Q: The target is a DUF982 domain-containing protein from Chelativorans: MENSSFEVPVTIFVGLGFPTSVSSVAEGYALLAEWPYSRRDRAHSIALKACRAALDGMIDAETARGTFVAFARKTGILIPEPVIAARQTKVLGRQVSA

The starting minibinder is: EEEEEEEEEEDNEEDLEELKREILEVLDELEENPDDDELFLELIVIVRIFLLTSGSDDSFHTLAVIREIAKSKSPSSKKKVIKMAKKILSQ

Predicted starting complex, target first:
């Protein structure tokens, strides 16, 4: 159970104001499992499956870590792009043209 | 053995079908974006999970094809290997 630790923690920002350090497969799995279903995408699905597989001993923790990083980056919590996201938020009226 | 564990094998088959579908989706996207490292990582992981879940002894061959994609630096070379991977998976 304790063998699920990452060699290097993953730092993420979940919109609560402070970065969160994810140091293990179990921590990554818990975050992915509580992630809003309406915001789920393929990167989330793969990371969740990878963390579950690592908890089950099917793959190693560093492999699961890589998918978690990809999820965090694609979701924007690993590398926040506030300029792009804020720009879209500021101009919500552009989305109503659809 | 298959007779007694049909229900477990049916769940495993549903998981395998979902994984296969996700692999094919990633391959489709990777074919359009051959240099996308995050797509390639997603591919490596989901294929590994698929092979481990299925218990396939052919996991080395499928991983070797994925490694060839990673070695190919030109988009056209990657597209060729991606098409091969799609055929292997879709057999």
């Amino acid at each position: 159970m304790e063998n699920s630790s990452f060699e290097v923690p993953v730092t993420i920002f979940v919109g609560l104001g402070f970065p969160t350090s994810v140091s293990s497969v179990a921590e990554g799995y818990a975050l992915l499992a509580e992630w809003p279903y309406s915001r789920r995408d393929r990167a989330h699905s793969i990371a969740l499956k990878a963390c579950r597989a690592a908890l089950d001993g099917m793959i190693d923790a560093e492999t699961a870590r890589g998918t978690f990083v990809a999820f965090a980056r694609k979701t924007g919590i690993l590398i926040p792009e506030p300029v792009i996201a804020a720009r879209q938020t500021k101009v919500l009226g552009r989305q109503v043209s659809a | 053995e298959e007779e007694e564990e049909e229900e477990e094998e049916e769940d495993n088959e549903e998981d395998l079908e979902e994984l296969k579908r996700e692999i094919l989706e990633v391959l489709d996207e990777l074919e359009e974006n051959p240099d996308d490292d995050e797509l390639f990582l997603e591919l490596i992981v989901i294929v590994r999970i698929f092979l481990l879940t299925s218990g396939s002894d052919d996991s080395f061959h499928t991983l070797a094809v994925i490694r060839e994609i990673a070695k190919s630096k030109s988009p056209s070379s990657k597209k060729k290997v991606i098409k091969m991977a799609k055929k292997i998976l879709s057999q």

A: All structures and binding changes here are computed predictions, not laboratory measurements.

Q: How does a candidate with Glu38→Gln, Leu41→Ile and Glu42→Lys in the binder's helix 2 compare with the start?

A: Predicted binding is reduced. In the parent, here the starting design, Glu38 and Glu42 form salt bridges with target Arg73 and Arg42, while Leu41 rests on target Gly66. The candidate cannot be placed reliably. Losing acids beside arginines may explain this, but no mutation is isolated.

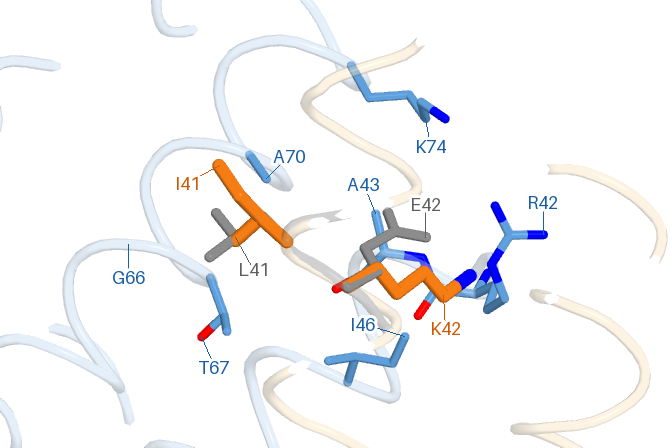
Leu41→Ile and Glu42→Lys overlaid on the parent's pose, with old side chains gray, new ones orange and target residues, including Arg42 and Gly66, blue. Throughout, dashed lines are the polar contacts of just the one model drawn; only those that persist from model to model count as bonds in the text.

Q: What about Glu42→Arg, Val45→Leu and Ile49→Leu?

A: This candidate ranks lower, with no dependable pose. The parent's Val45 touches target Thr63 and Thr67, and its Ile49 meets target Lys49, Ala50 and Ala53. The new arginine could repel target Arg42, though altered packing may also matter.

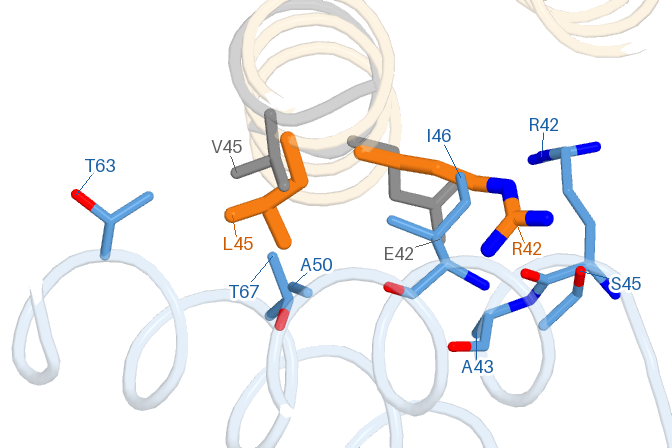
Val45→Leu and Glu42→Arg on the parent's pose, near target Arg42, Thr63 and Thr67.

Q: And Glu29→Gln, Leu39→Glu and Ile49→Leu?

A: Predicted affinity is lower, and the binder's placement is uncertain. Glutamine cannot keep the salt bridge from Glu29 in helix 1 to target Arg42, a plausible cost. Binder Leu39 only grazes target Arg42 and Lys74 in the parent.

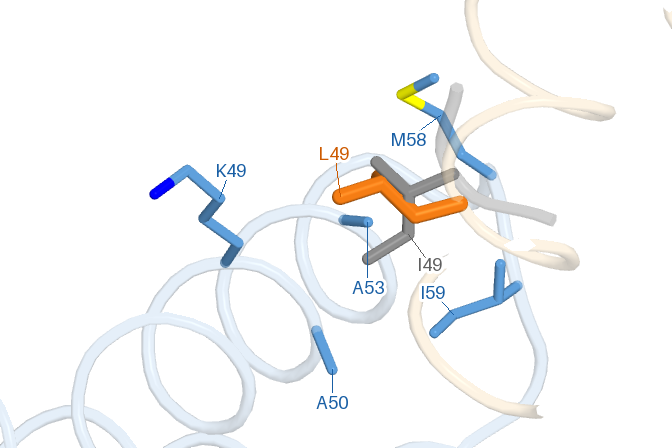
Ile49→Leu on the parent's pose, beside target Lys49, Ala50 and Ala53.

Q: How do Leu41→Val, Glu42→Arg and Val45→Arg fare?

A: They reduce predicted binding, and no reliable complex emerges. The charge facing target Arg42 is again reversed, and a long arginine replaces the compact valine against target Thr63 and Thr67. Repulsion or crowding could contribute.

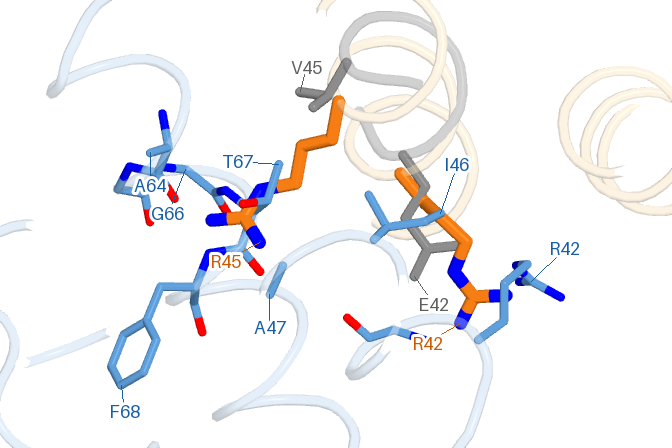
Glu42→Arg and Val45→Arg on the parent's pose, near target Arg42, Ile46 and Thr67.

Q: What happens with Glu22→Gln, Glu42→Phe and Leu52→Trp?

A: The candidate ranks lower, without a trustworthy pose. The parent's Glu22 hydrogen-bonds to target Ser45 and pairs with target Lys49, while its Leu52 lies against target Met58. Removing acids that face a basic surface while adding bulky rings may be a poor trade.

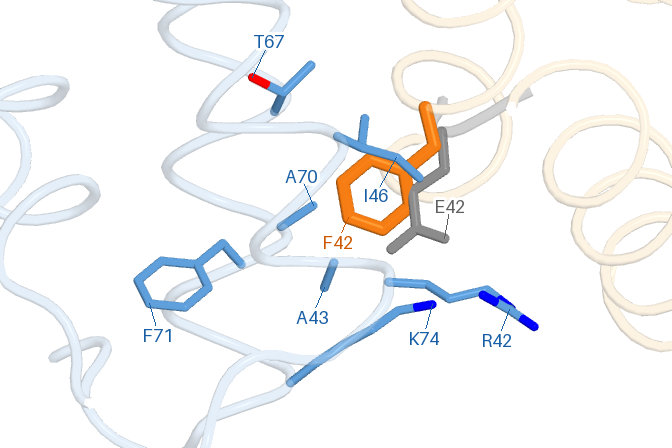
Glu42→Phe with target Arg42, Ile46, Ala70 and Phe71.

Q: What of Glu18→Asn, Val26→Pro and Ile49→Met?

A: Predicted binding is reduced, and the new contacts are uncertain. In the parent, Glu18 forms a salt bridge with target Lys49 and Val26 leans on target Arg42. Proline lacks a backbone hydrogen-bond donor and may distort helix 1, although the other mutations could share responsibility.

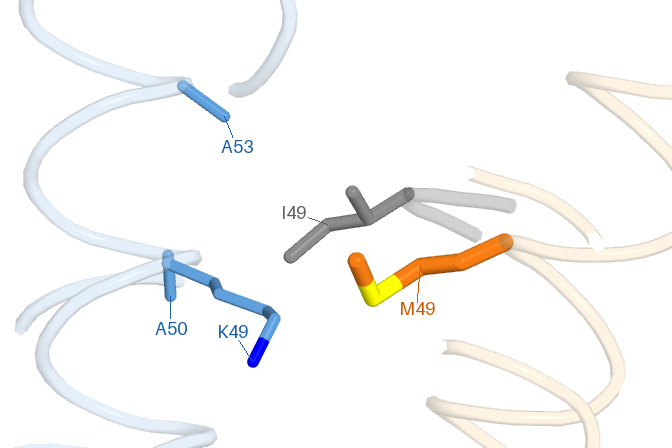
Ile49→Met on the parent's pose, beside target Lys49, Ala50 and Ala53.

Q: And Glu18→Ser, Glu22→Trp and Ile49→Arg?

A: Predicted affinity is lower, with no convincing placement. The acids paired with target Lys49 disappear and a positive charge replaces the isoleucine beside it, which probably leaves that lysine in unfavorable surroundings.

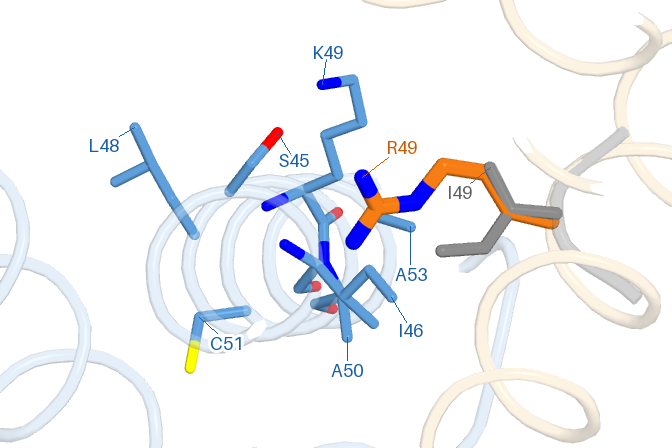
Ile49→Arg on the parent's pose, near target Ile46, Lys49 and Ala53.

Q: What does Ile23→Met in helix 1 do alone?

A: Predicted binding is greatly improved, and this becomes the parent. Neither side chain steadily touches the target. Elsewhere, binder Glu22 gains contact with target Arg42 and binder Arg48 gains a salt bridge with target Asp60, while binder Val45 leaves target Thr63. Flexible methionine may let the helices settle differently, but direct contacts do not explain the gain.

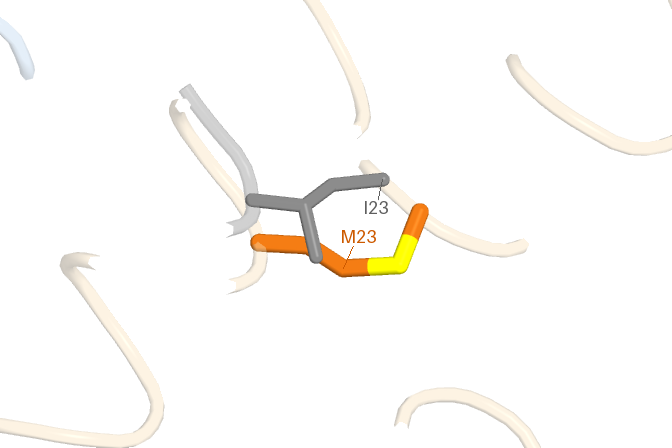
Ile23→Met, with no target residue close enough to draw.

Q: How about Glu18→Val, Leu41→Asn and Leu52→Tyr?

A: That candidate ranks below the new parent. Tyrosine hydrogen-bonds to the backbone of target Met58 and reaches target Ile59. However, binder positions 18 and 22 lose their salt bridges to target Lys49, and asparagine gives up leucine's packing against target Gly66 and Thr67. These losses seem to outweigh the additions.

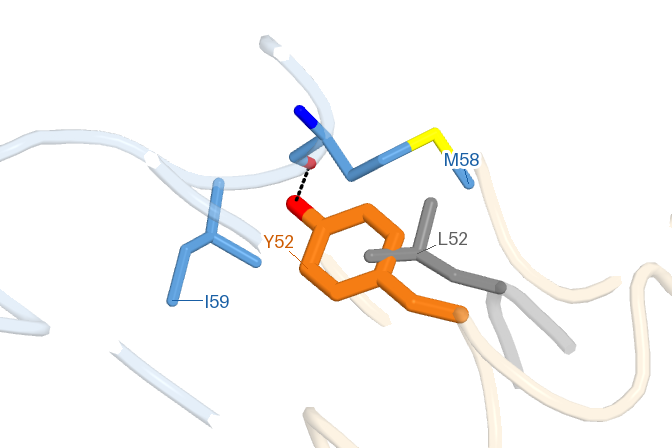
Leu52→Tyr beside target Met58 and Ile59.

Q: What follows from Glu38→Gly?

A: Predicted binding is reduced. Glutamate rests against target Ala70 and pairs with target Arg73, whereas glycine makes no lasting contact. That suggests the side chain is useful, though glycine may also loosen helix 2.

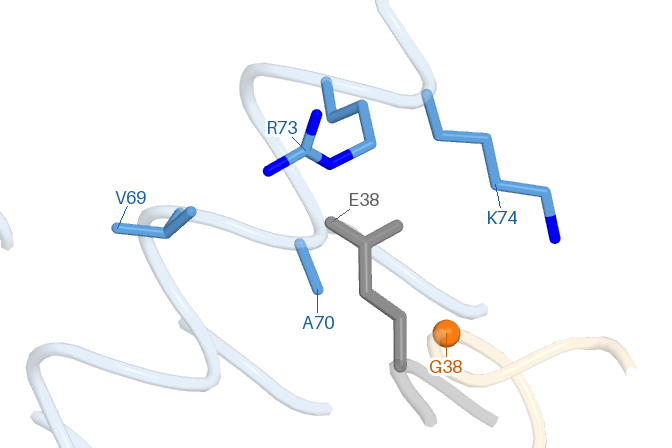
Glu38→Gly near target Ala70 and Arg73.

Q: And Glu25→Phe in helix 1?

A: Predicted affinity is far lower. The parent's Glu25 lies along target Arg42 and forms a salt bridge with it; with phenylalanine, the binder has no reliable pose. An aromatic ring apparently cannot substitute for that charge pairing.

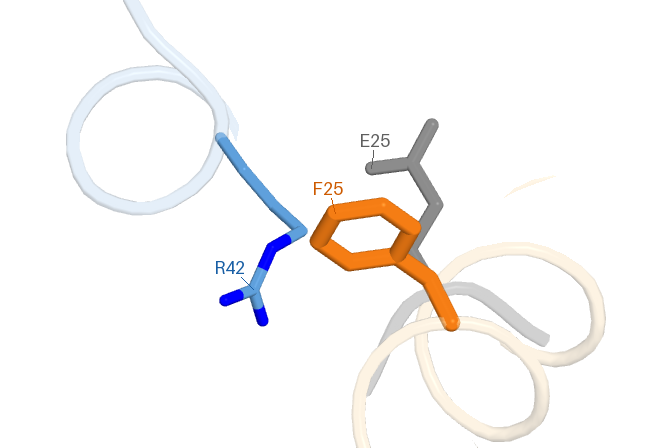
Glu25→Phe beside target Arg42.

Q: What do Glu38→Asp, Val45→Thr and Ile66→Leu give?

A: Predicted binding is improved, and all three carry forward. The shorter aspartate keeps the contact with target Ala70 and the salt bridge to target Arg73. Threonine, shaped like valine but more polar, retains target Ile46 and Thr67 and adds Thr63. Binder position 66, in helix 3, stays off the interface, while binder Glu29 gains a salt bridge to target Lys74. No single mutation can take the credit.

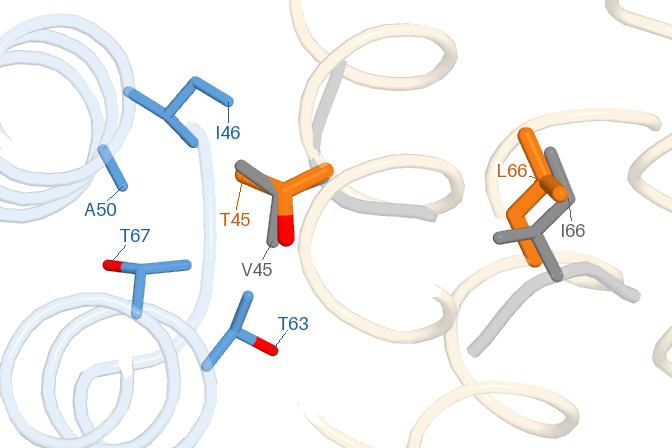
Val45→Thr and Ile66→Leu, shown with target Ile46, Thr63 and Thr67.

Q: How does Glu29→Ile compare?

A: It ranks far lower. Glutamate bridges to target Arg42 and Lys74, which a hydrophobic isoleucine cannot do, and the pose becomes uncertain. Lost negative charge is a likely cause, and may also have contributed with the earlier glutamine here.

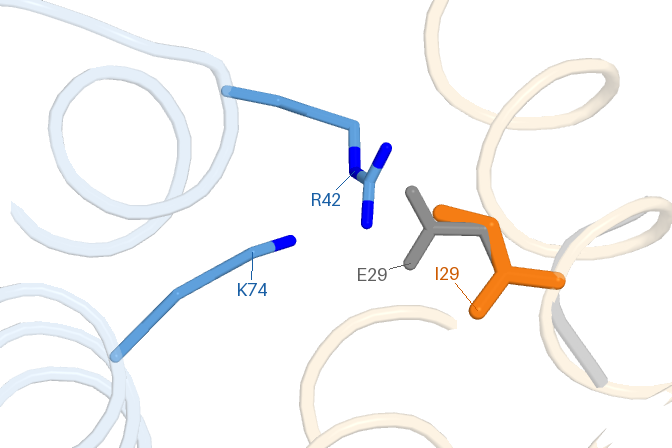
Glu29→Ile on the parent's pose, near target Arg42 and Lys74.

Q: What about Glu29→Asp, Glu42→Gln and Ile49→Leu?

A: Predicted affinity is higher, making this the parent. Aspartate keeps the salt bridge to target Arg42 but not Lys74. Glutamine gives up pairing with target Arg42, stays against target Ile46 and adds Ala70. Leucine touches target Lys49 but no longer Ala50. These contacts do not clearly explain the gain, but binder position 42 evidently need not be acidic, and Ile49→Leu, previously seen in lower-ranked candidates, is acceptable in this combination.

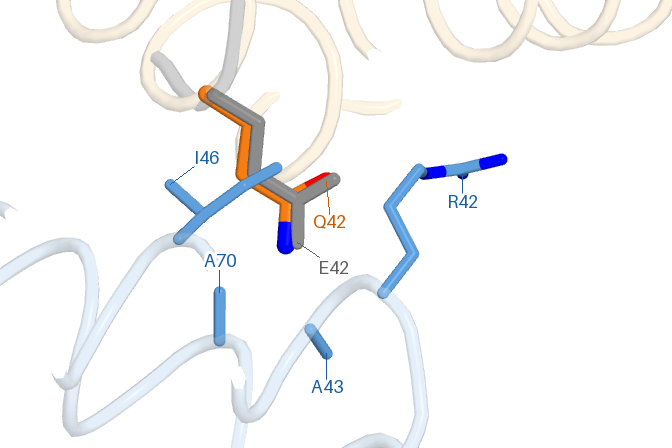
Glu42→Gln among target Arg42, Ile46 and Ala70.

Q: And Asp15→Glu, Glu22→Leu and Arg48→Gln?

A: Predicted binding is reduced. Leucine still touches target Arg42 and Lys49 but loses the hydrogen bond to Ser45 and the salt bridge to Lys49. Glutamine only brushes target Ile59 and Thr63. Binder Glu18 also loses its hydrogen bond to target Ser45, and binder Glu25 its salt bridge to target Arg42. New pairings of binder Glu15 with target Lys49 and binder Arg67 with target Asp60 apparently cannot compensate.

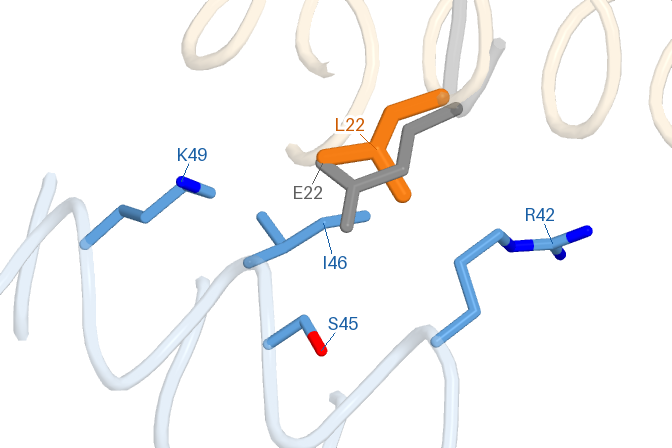
Glu22→Leu near target Arg42, Ser45 and Lys49.

Q: How does Val26→Arg in helix 1 fare?

A: Predicted affinity is much lower. The parent's small, hydrophobic valine sits against target Arg42, but with arginine it is unclear where the binder lies at all. A long, positively charged side chain would probably crowd and repel the target's arginine, and might compete with it for binder Glu25 and Asp29.

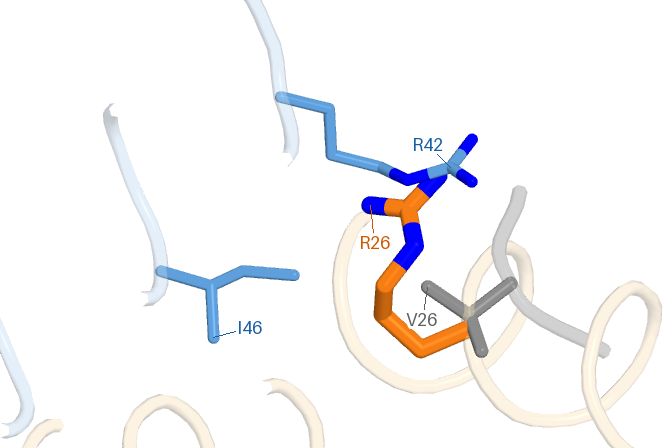
Val26→Arg on the parent's pose, near target Arg42 and Ile46.

Q: What does Arg48→Gln do by itself?

A: Predicted binding is essentially unchanged, so the parent stays. Glutamine remains against target Ile59 but loses arginine's salt bridge to target Asp60 and hydrogen bond to target Thr63. Binder Arg67 may compensate, pairing with target Asp60 and hydrogen-bonding to the backbone of target Met58. The drop in the earlier candidate with this mutation therefore probably involves Glu22→Leu or Asp15→Glu, with the lost contacts pointing to the former.

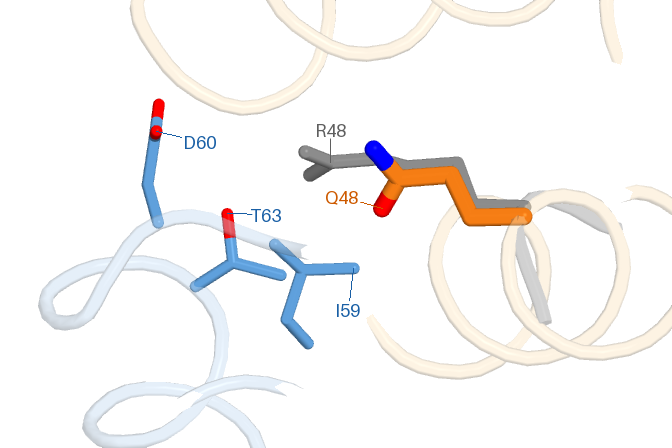
Arg48→Gln beside target Ile59, Asp60 and Thr63.

Q: Which design ranks highest overall?

A: The one carrying Ile23→Met, Glu29→Asp, Glu38→Asp, Glu42→Gln, Val45→Thr, Ile49→Leu and Ile66→Leu. It ranks far higher than the start, and its interface is predicted with confidence. Its sequence is: EEEEEEEEEEDNEEDLEELKREMLEVLDDLEENPDDDDLFLQLITIVRLFLLTSGSDDSFHTLAVLREIAKSKSPSSKKKVIKMAKKILSQ

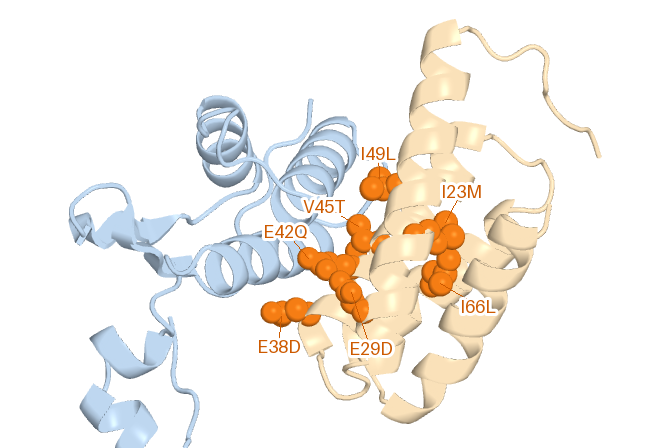
The whole final complex, with the target pale blue, the binder pale orange and the side chains that differ from the start as orange spheres.

Q: What does this target want from a binder?

A: The predictions favor an acidic face on helix 1. Binder Glu18 and Glu22 engage target Ser45 and Lys49, while binder Glu25 and Asp29 pair with target Arg42, with the binder's compact Val26 alongside. Methionine is favored over isoleucine at binder position 23, probably through an indirect effect.

On helix 2, they favor an acid at position 38 for target Arg73, followed by mostly uncharged side chains of modest size. Binder Leu41 and Thr45 together cover target Thr63, Gly66 and Thr67; binder Gln42 and Ile46 meet target Ile46; and binder Leu49 and Leu52 rest on target Lys49 and Met58, respectively. Binder position 48 accepts either arginine or glutamine.

The clearest things to avoid are hydrophobic replacements for the acids at binder positions 25 and 29, arginine at 26 and glycine at 38. Positive charges at binder positions 42, 45 and 49, and loss of the acids at 18 and 22, also look unfavorable in the predictions, though those mutations appear only in combination with others.